The surface that the binder covered was largely helical. It mixed hydrophobic and aromatic side chains with threonines and several charged residues, most of them acidic. It belonged to a SiaC family regulatory phosphoprotein domain-containing protein from Bacteroidota, and its partner was an 83-residue minibinder.

Target sequence: MDNLLIEGTINTPKIDFNATTNLLKIWGRSIPEHPINFYKPIENWLDTYITTSPEEITLEIYLDYLNTHSTECMYILLKKLANYQSTLSKNVKVVWLYDEDDEDMESMGEDISDIVKLPIELKTL

Starting binder sequence: SLAEYPYDVALLFIPMIKRLIGETDDEAVRQRFGAELKSKLKFFLGDEGKPVIAYLEAFMAAKDYDKIDEAFDKMAEMVKALQ

Folding the sequences together gives this model.
Amino acid sequence: MDNLLIEGTINTPKIDFNATTNLLKIWGRSIPEHPINFYKPIENWLDTYITTSPEEITLEIYLDYLNTHSTECMYILLKKLANYQSTLSKNVKVVWLYDEDDEDMESMGEDISDIVKLPIELKTL
Amino acid sequence: SLAEYPYDVALLFIPMIKRLIGETDDEAVRQRFGAELKSKLKFFLGDEGKPVIAYLEAFMAAKDYDKIDEAFDKMAEMVKALQ
């Protein structure tokens, strides 16, 4: 299947999802004008990718800001991965990257990890 | 769909809105964040969310923001008890 590459803007993250290496990256800032429109192709790509039954998935997330609607969309993506791991016994690794002094993003990563029930590695840049 | 995970969504927004309220001294902005949380609780939890919404409304009316951590922890515990 094809990779997904969406270039970042000042308000939307870069999306670099590689189906060959199983390395999925979200990088930047997420305050899109139309969050559903921005995240829908990403959700659709992930749904198709999961049907190929990859044995391992690594998702790296770095966001210096995340608004409420983007948080909802991020939750959906992470929940899809959590369900995939639990129902098919696949290896899913999520890395939540944040700036060393960004306590707000560290806390958000902790909250998301607890709620999604998916082990998330919290890591400074 | 978020509708499949209503308790998770509520538990995600409670600490996020707490943080947003804590980051401002503007009362009108605080009230807008409170209204946003109320809207999310109402949409996702329906009738089960009414006690949580009543607690939130009382907190926002009292404006005792020194107690925000305690109040929002209590709301999270109320939502967890619905699961």
């Amino acid at each position: 299947m094809d990779n997904l590459l969406i270039e970042g803007t000042i308000n939307t993250p870069k999306i670099d999802f590689n189906a060959t290496t199983n390395l999925l990256k979200i990088w930047g800032r997420s305050i899109p004008e139309h969050p559903i429109n921005f995240y829908k192709p990403i959700e659709n790509w992930l749904d198709t990718y999961i049907t190929t039954s990859p044995e391992e998935i690594t998702l790296e997330i770095y966001l210096d800001y995340l608004n409420t609607h983007s948080t909802e969309c991020m939750y959906i993506l992470l929940k899809k991965l959590a369900n995939y791991q639990s129902t098919l016994s696949k290896n899913v690794k999520v890395v939540w990257l944040y700036d060393e002094d960004d306590e707000d993003m560290e806390s958000m990563g902790e909250d998301i990890s607890d709620i999604v029930k998916l082990p998330i590695e919290l890591k400074t840049l | 769909s978020l509708a499949e995970y209503p308790y998770d969504v509520a538990l995600l927004f409670i600490p996020m809105i707490k943080r947003l309220i804590g980051e401002t001294d503007d009362e009108a902005v605080r009230q807008r964040f409170g209204a946003e949380l109320k809207s999310k609780l109402k949409f996702f939890l329906g009738d089960e969310g009414k006690p949580v919404i009543a607690y939130l409304e009382a907190f926002m009316a009292a404006k005792d923001y020194d107690k925000i951590d305690e109040a929002f922890d209590k709301m999270a515990e109320m939502v967890k008890a619905l699961q």

All structures and outcomes here were computed, not measured in an experiment. At the start, the binder met the target through an N-terminal loop, its first helix, and Glu36 and Lys40 of its second helix. Each round added mutations to the running best, initially the starting binder, and was compared with it.

## Round 1

Leu2Tyr + Asp8Met + Met16His in the binder was expected to lower affinity sharply. Loop residue Leu2 had rested against the target's Glu72, Tyr75 and Ile76. In the first helix, Asp8 had hydrogen-bonded to target Tyr75 and paired with Lys79, while Met16 had covered target Thr68 and Thr71. The variant could not be placed reliably, and no single mutation could be blamed.

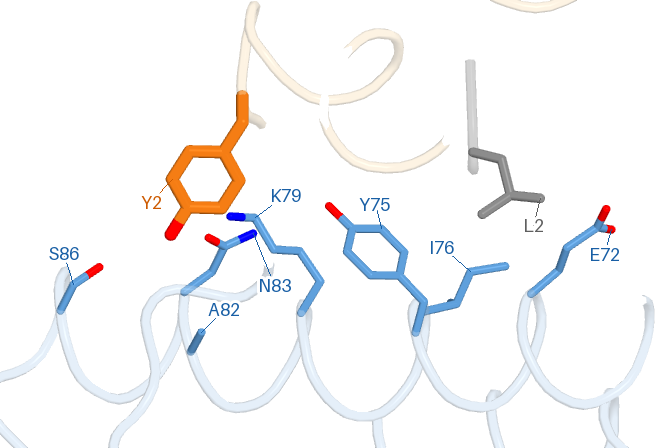
Leu2Tyr, overlaid on the earlier pose near target Glu72, Tyr75 and Ile76, with the old side chain gray, the new one orange and target residues blue. The close-ups each come from a single predicted structure, whose polar contacts are dashed; the text counts only contacts that most of the models share.

## Round 2

The predicted grip of the Glu23Lys variant on the target tightened. Glu23, in the binder's first helix, had held a negative charge close to the target's Asp104. Lysine lay against that aspartate and formed a salt bridge, probably turning repulsion into attraction. Binder Met16 also gained contact with target Met108. This variant became the running best.

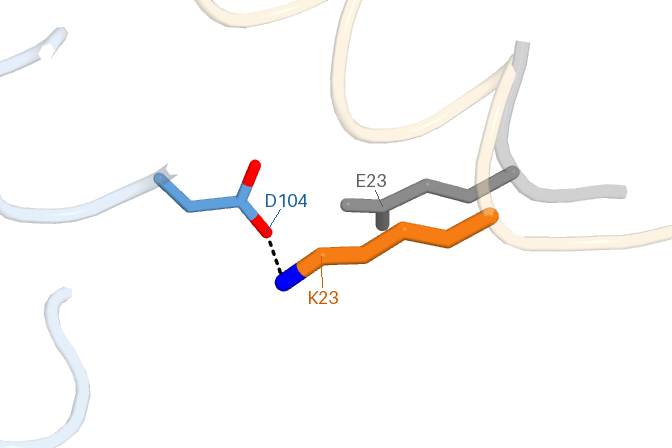
Glu23Lys beside target Asp104.

## Round 3

Binding-wise, the Leu2Ile + Arg19Tyr variant was predicted to be impaired. Arg19, in the first helix, had formed a salt bridge with target Asp111. Tyrosine instead met target Asp104, Met105 and Met108 and hydrogen-bonded to the backbone of Asp64. Binder Lys23 also lost its bridge, and Ile2 missed target Tyr75. The new contacts apparently did not repay these losses, and neither mutation was kept.

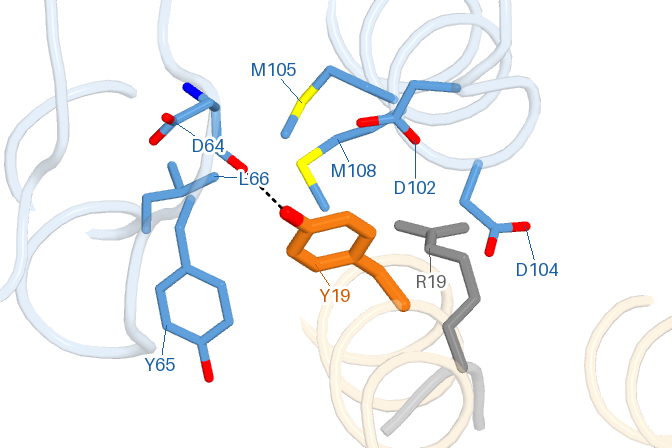
Arg19Tyr among target Asp64, Asp104, Met105 and Met108.

## Round 4

With Leu12Val + Arg19Ser, the modelled binder appeared to bind far less tightly. Leu12, in the first helix, had nestled against target Thr71, Tyr75 and Ile115. No dependable structure emerged, but valine has a shorter reach, and serine cannot replace arginine's salt bridge to target Asp111. Either could have contributed.

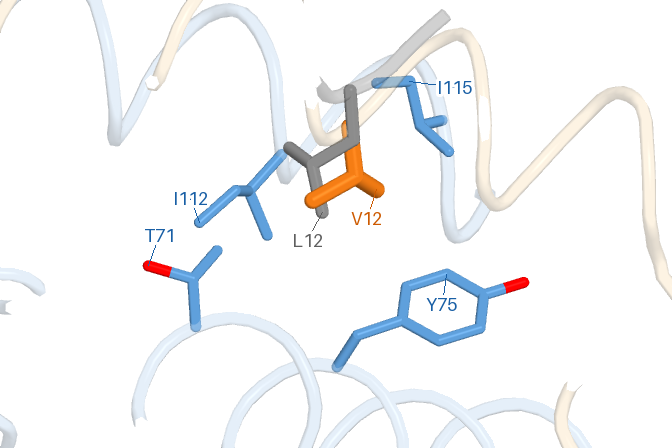
Leu12Val with target Thr71, Tyr75, Ile112 and Ile115.

## Round 5

Introducing Arg19Glu + Leu20Met + Lys40Thr into the binder greatly lowered its computed affinity. Leu20 had made no consistent contact, but Arg19 and Lys40 had paired with target Asp111 and Glu72, respectively. Reversing one positive charge and removing the other probably suited these acids poorly, although the variant's placement was too uncertain to show it.

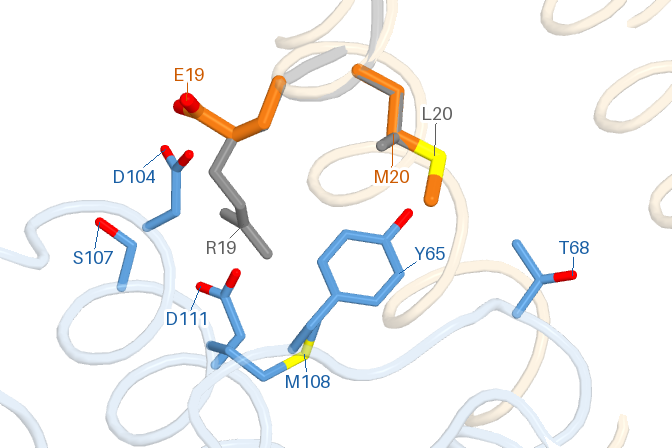
Arg19Glu + Leu20Met, overlaid on the earlier pose near target Tyr65, Asp104 and Asp111.

## Round 6

Leu12Glu + Lys23Leu in the binder was expected to reduce affinity severely. The complex could not be modelled with confidence. Judging from the old contacts, Glu12 would have brought a charge against target Tyr75 and Ile115, where shedding water is costly, and Leu23 could not have kept the salt bridge to target Asp104.

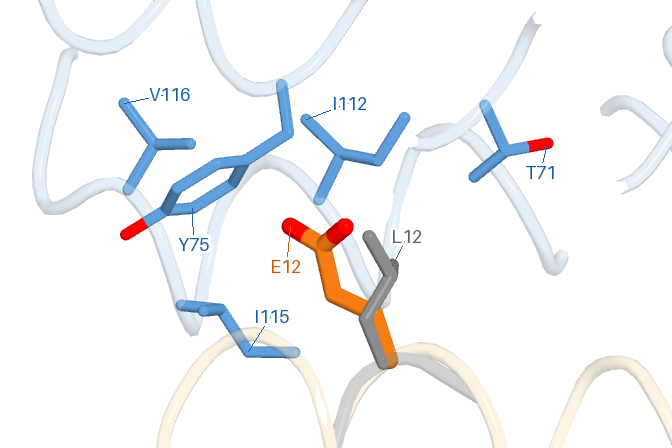
Leu12Glu, overlaid on the earlier pose near target Thr71, Tyr75 and Ile115.

## Round 7

The computed grip of the Arg19His variant loosened. Histidine, shorter than arginine and mostly neutral, gave up the bridge to target Asp111 and settled against Asp104, Met105 and Met108, much as tyrosine had. Binder Lys23 again lost its bridge, and Tyr5 lost a hydrogen bond to target Asn83. This lone mutation suggested that position 19 needed a long, positive side chain.

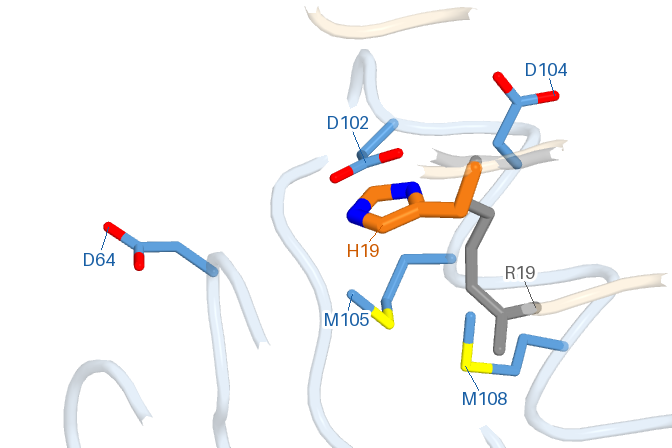
Arg19His near target Asp104, Met105 and Met108, with the old binder overlaid on the new pose.

## Round 8

In predicted binding, the Asp8Val variant was badly impaired. In the running best, Asp8 had touched target Tyr75 and Ile115 and hydrogen-bonded to the tyrosine. Valine's side chain cannot make that bond, and its branching near the backbone is unfavorable in helices. Both explanations remained inferences, since no reliable arrangement was found.

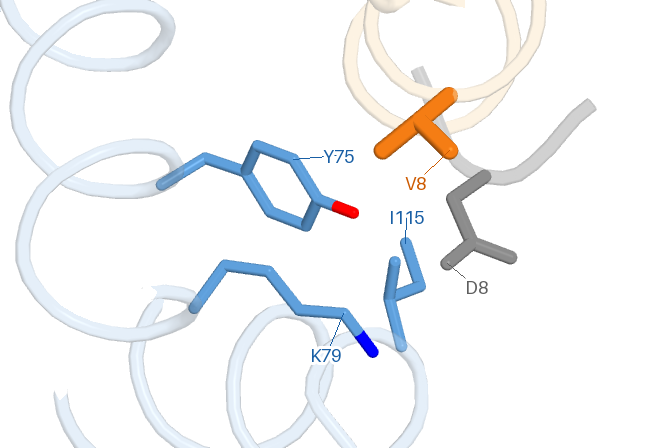
Asp8Val with target Tyr75, Lys79 and Ile115.

## Round 9

With Leu12Phe + Lys40Gln, the binder was predicted to hold the target much less tightly. A rigid ring replaced the leucine facing target Thr71, Tyr75 and Ile115, and a neutral amide replaced the lysine paired with target Glu72. Without a trustworthy structure or separate mutations, poor fit could not be distinguished from lost charge.

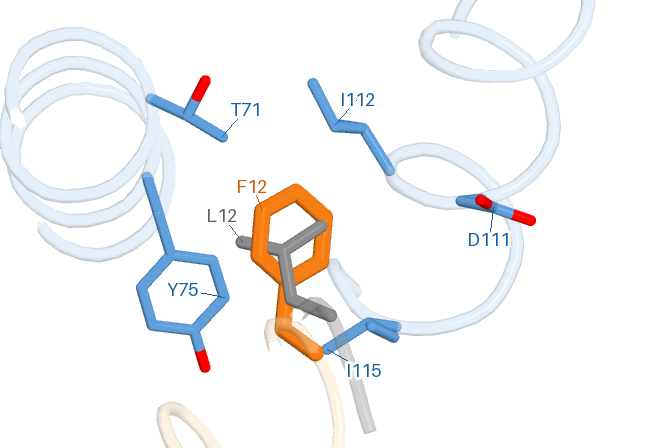
Leu12Phe with target Thr71, Tyr75, Ile112 and Ile115.

## Round 10

Introducing Leu2Lys + Tyr5Glu + Val9Trp lowered the binder's modelled affinity. In the first helix, Trp9 spread across target Glu72, Tyr75 and Ile76, where valine had reached only Tyr75. In the loop, however, Lys2 made no lasting contact, and Glu5 merely grazed target Tyr75, giving up tyrosine's contacts with Lys79 and Asn83. Losing the loop's packing may have outweighed anything the larger ring offered.

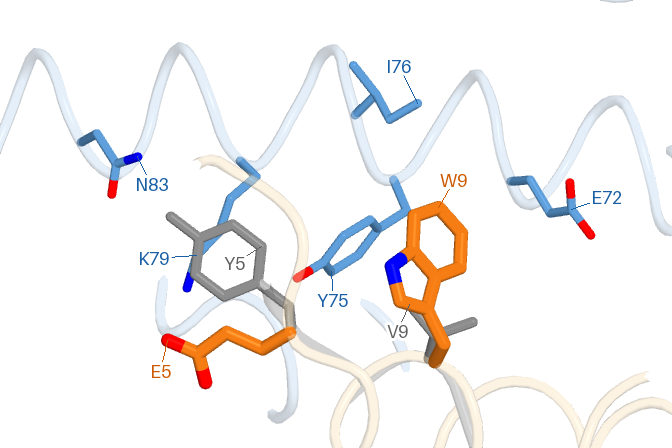
Tyr5Glu + Val9Trp near target Glu72, Tyr75, Ile76, Lys79 and Asn83.

## Round 11

Leu11Tyr in the binder was expected to lower affinity. This first-helix leucine had only brushed target Ile115, and tyrosine made fuller contact. Elsewhere, binder Leu12 reached target Asp111, while binder Leu2 left target Tyr75. These changes did not clearly explain the result.

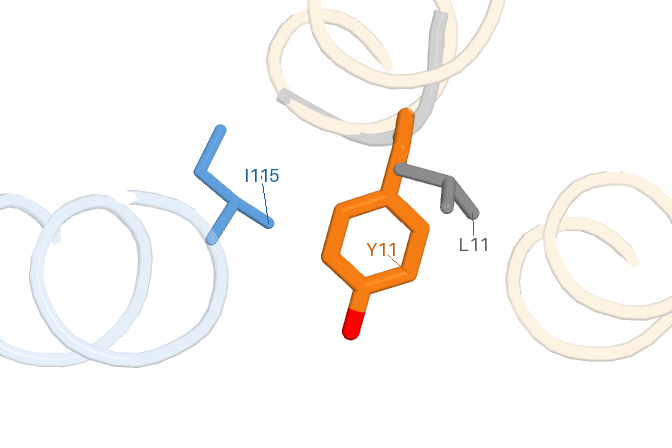
Leu11Tyr beside target Ile115.

## Round 12

The modelled grip of the Leu2Tyr + Tyr5Phe + Lys23Asp variant loosened. Tyr2 retained only target Glu72, and Phe5, lacking a hydroxyl, kept its packing but lost the hydrogen bond to target Asn83. Asp23 put a negative charge back beside target Asp104. Repulsion there would agree with round 2, though the loop mutations may have shared the cost.

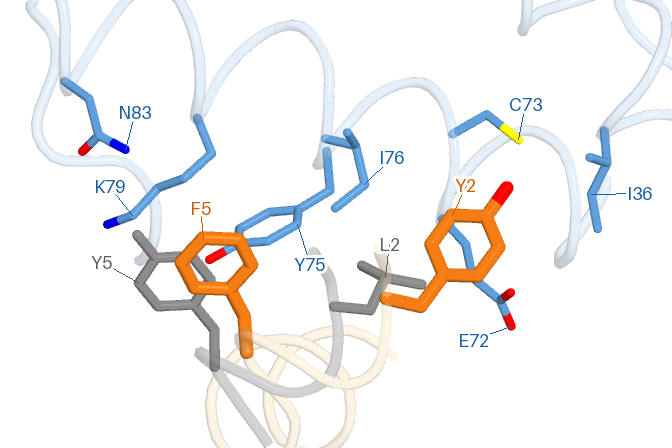
Leu2Tyr + Tyr5Phe near target Glu72, Tyr75, Lys79 and Asn83.

## Round 13

Binding-wise, the Leu2Arg + Leu12Trp variant was essentially unchanged in the prediction. Trp12 kept leucine's partners, added target Trp96, Met108 and Ile112, and hydrogen-bonded to the Met108 backbone. Arg2 paired with target Glu43 but approached the target's own Lys40, a like charge, and binder Tyr5 lost its bond to target Asn83. Gains and losses may have cancelled. Position 12 could evidently house a large ring, but the running best still carried only Glu23Lys.

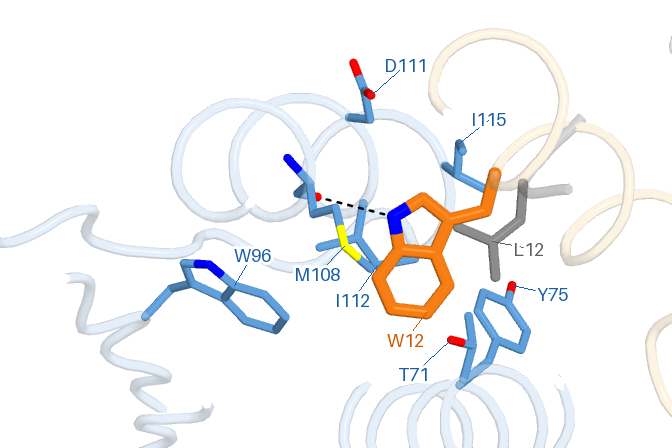
Leu12Trp among target Tyr75, Trp96, Met108, Ile112 and Ile115.

## Round 14

With Leu20Phe + Glu36Arg, the modelled binder appeared to bind less tightly. From the second helix, Glu36 had hydrogen-bonded to target Thr68. Arg36 and Phe20 each only skimmed that threonine, and binder Leu2 slipped off target Tyr75. The lost hydrogen bond was a plausible cause, though it was not tested alone.

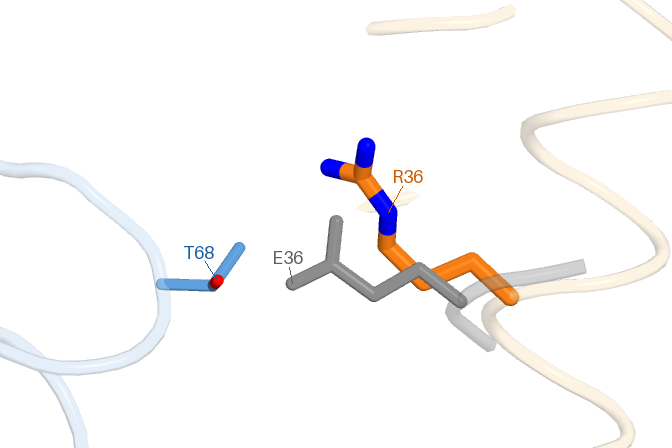
Glu36Arg beside target Thr68.

## Round 15

Introducing Leu2Phe + Phe13Gln + Phe44His greatly raised the binder's predicted affinity. Phe13, in the first helix, had leaned on target Thr68 and Glu72. Glutamine kept those contacts and added hydrogen bonds to Glu72 and the Thr68 backbone. In the second helix, His44 also bonded to target Glu72, where phenylalanine had made no stable contact. Phe2 lay against target Glu72, Cys73 and Ile76.

Polar partners probably suited the target's glutamate better than nonpolar rings, although the credit belonged to the set. All three mutations entered the running best.

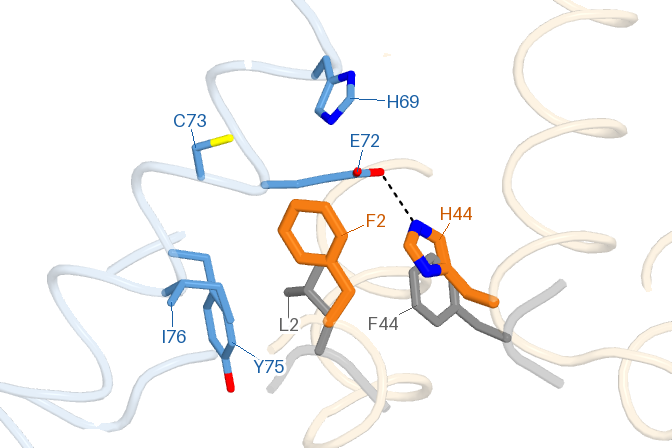
Leu2Phe + Phe44His near target His69, Glu72, Cys73 and Ile76.

## Round 16

Phe2Leu in the binder was expected to leave affinity about intact. Leucine lost target Cys73 but still covered Glu72 and Ile76. This reversal implied that the previous gain came mainly from Gln13, His44 or both. The running best retained Phe2.

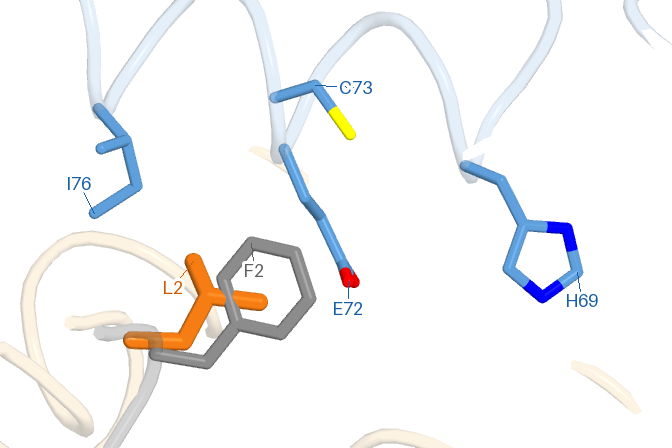
Phe2Leu with target His69, Glu72, Cys73 and Ile76.

## Round 17

The computed grip of the Val9Leu + Met16Val variant tightened. Leu9 touched target Glu72 and Tyr75, as valine had in the running best. Val16 kept target Met108 but withdrew from Asn67, Thr68 and Thr71, and binder Gln13 gained a hydrogen bond to that Thr71. The smaller residue may have made room for glutamine, or leucine may have fitted its site better. Both mutations were carried forward.

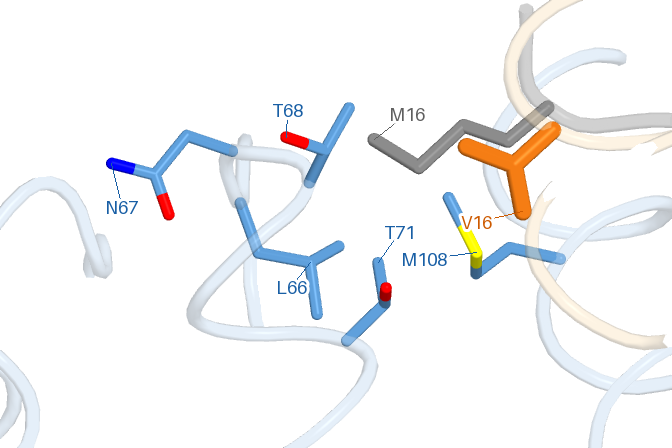
Met16Val near target Asn67, Thr68, Thr71 and Met108.

## Round 18

In predicted binding, the Phe2Tyr + Asp8Ile + Ile17Arg variant was severely impaired. Phe2 had covered target His69, Glu72, Cys73 and Ile76, and first-helix Ile17 had touched target Thr68. No credible placement emerged. Losing the bond from Asp8 to target Tyr75 would fit rounds 1 and 8, but the other mutations could also have mattered.

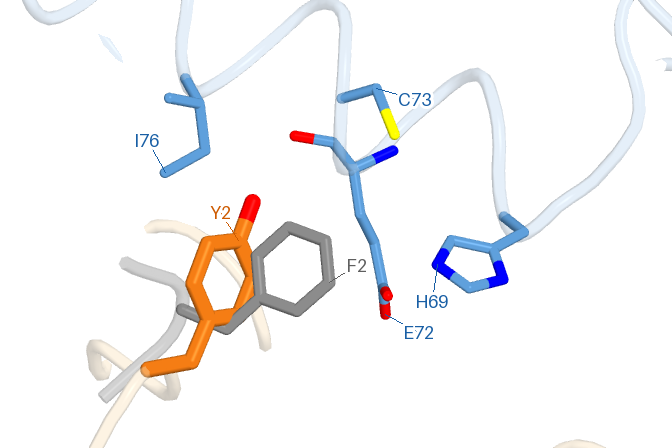
Phe2Tyr, overlaid on the earlier pose near target His69, Glu72, Cys73 and Ile76.

## What the target wanted

The overall best design carried Leu2Phe + Val9Leu + Phe13Gln + Met16Val + Glu23Lys + Phe44His. It was predicted to bind far better than the start, with a confidently modelled interface.

Final binder sequence: SFAEYPYDLALLQIPVIKRLIGKTDDEAVRQRFGAELKSKLKFHLGDEGKPVIAYLEAFMAAKDYDKIDEAFDKMAEMVKALQ

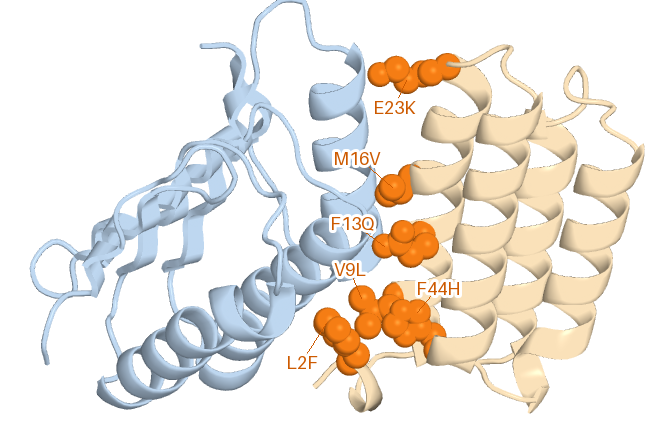
The whole final complex, with the target pale blue, the binder pale orange and side chains that differ from the start as orange spheres.

The predictions favored positive side chains opposite the target's acids: binder Arg19 at Asp111, Lys23 at Asp104 and Lys40 at Glu72, with the first two supported by single mutations. They also favored hydrogen-bonding partners, namely Asp8 for target Tyr75, Glu36 for target Thr68, and Gln13 with His44 around target Glu72.

For packing, the preferred binders had leucine or phenylalanine at position 2 and tyrosine at 5, near target Ile76. Leu9 and Val16 were favored as a pair. Position 12 suited leucine, while tryptophan was tolerated in one combination.

The predictions argued against hydrophobic replacements for binder Asp8, the loss of Arg19, and acids at position 23. Less directly, they also disfavored acids at binder positions 5 and 12. Extra bulk, as with Tyr11, could add contact and still lower predicted affinity, so the better guide was to match each side chain to the chemistry opposite it.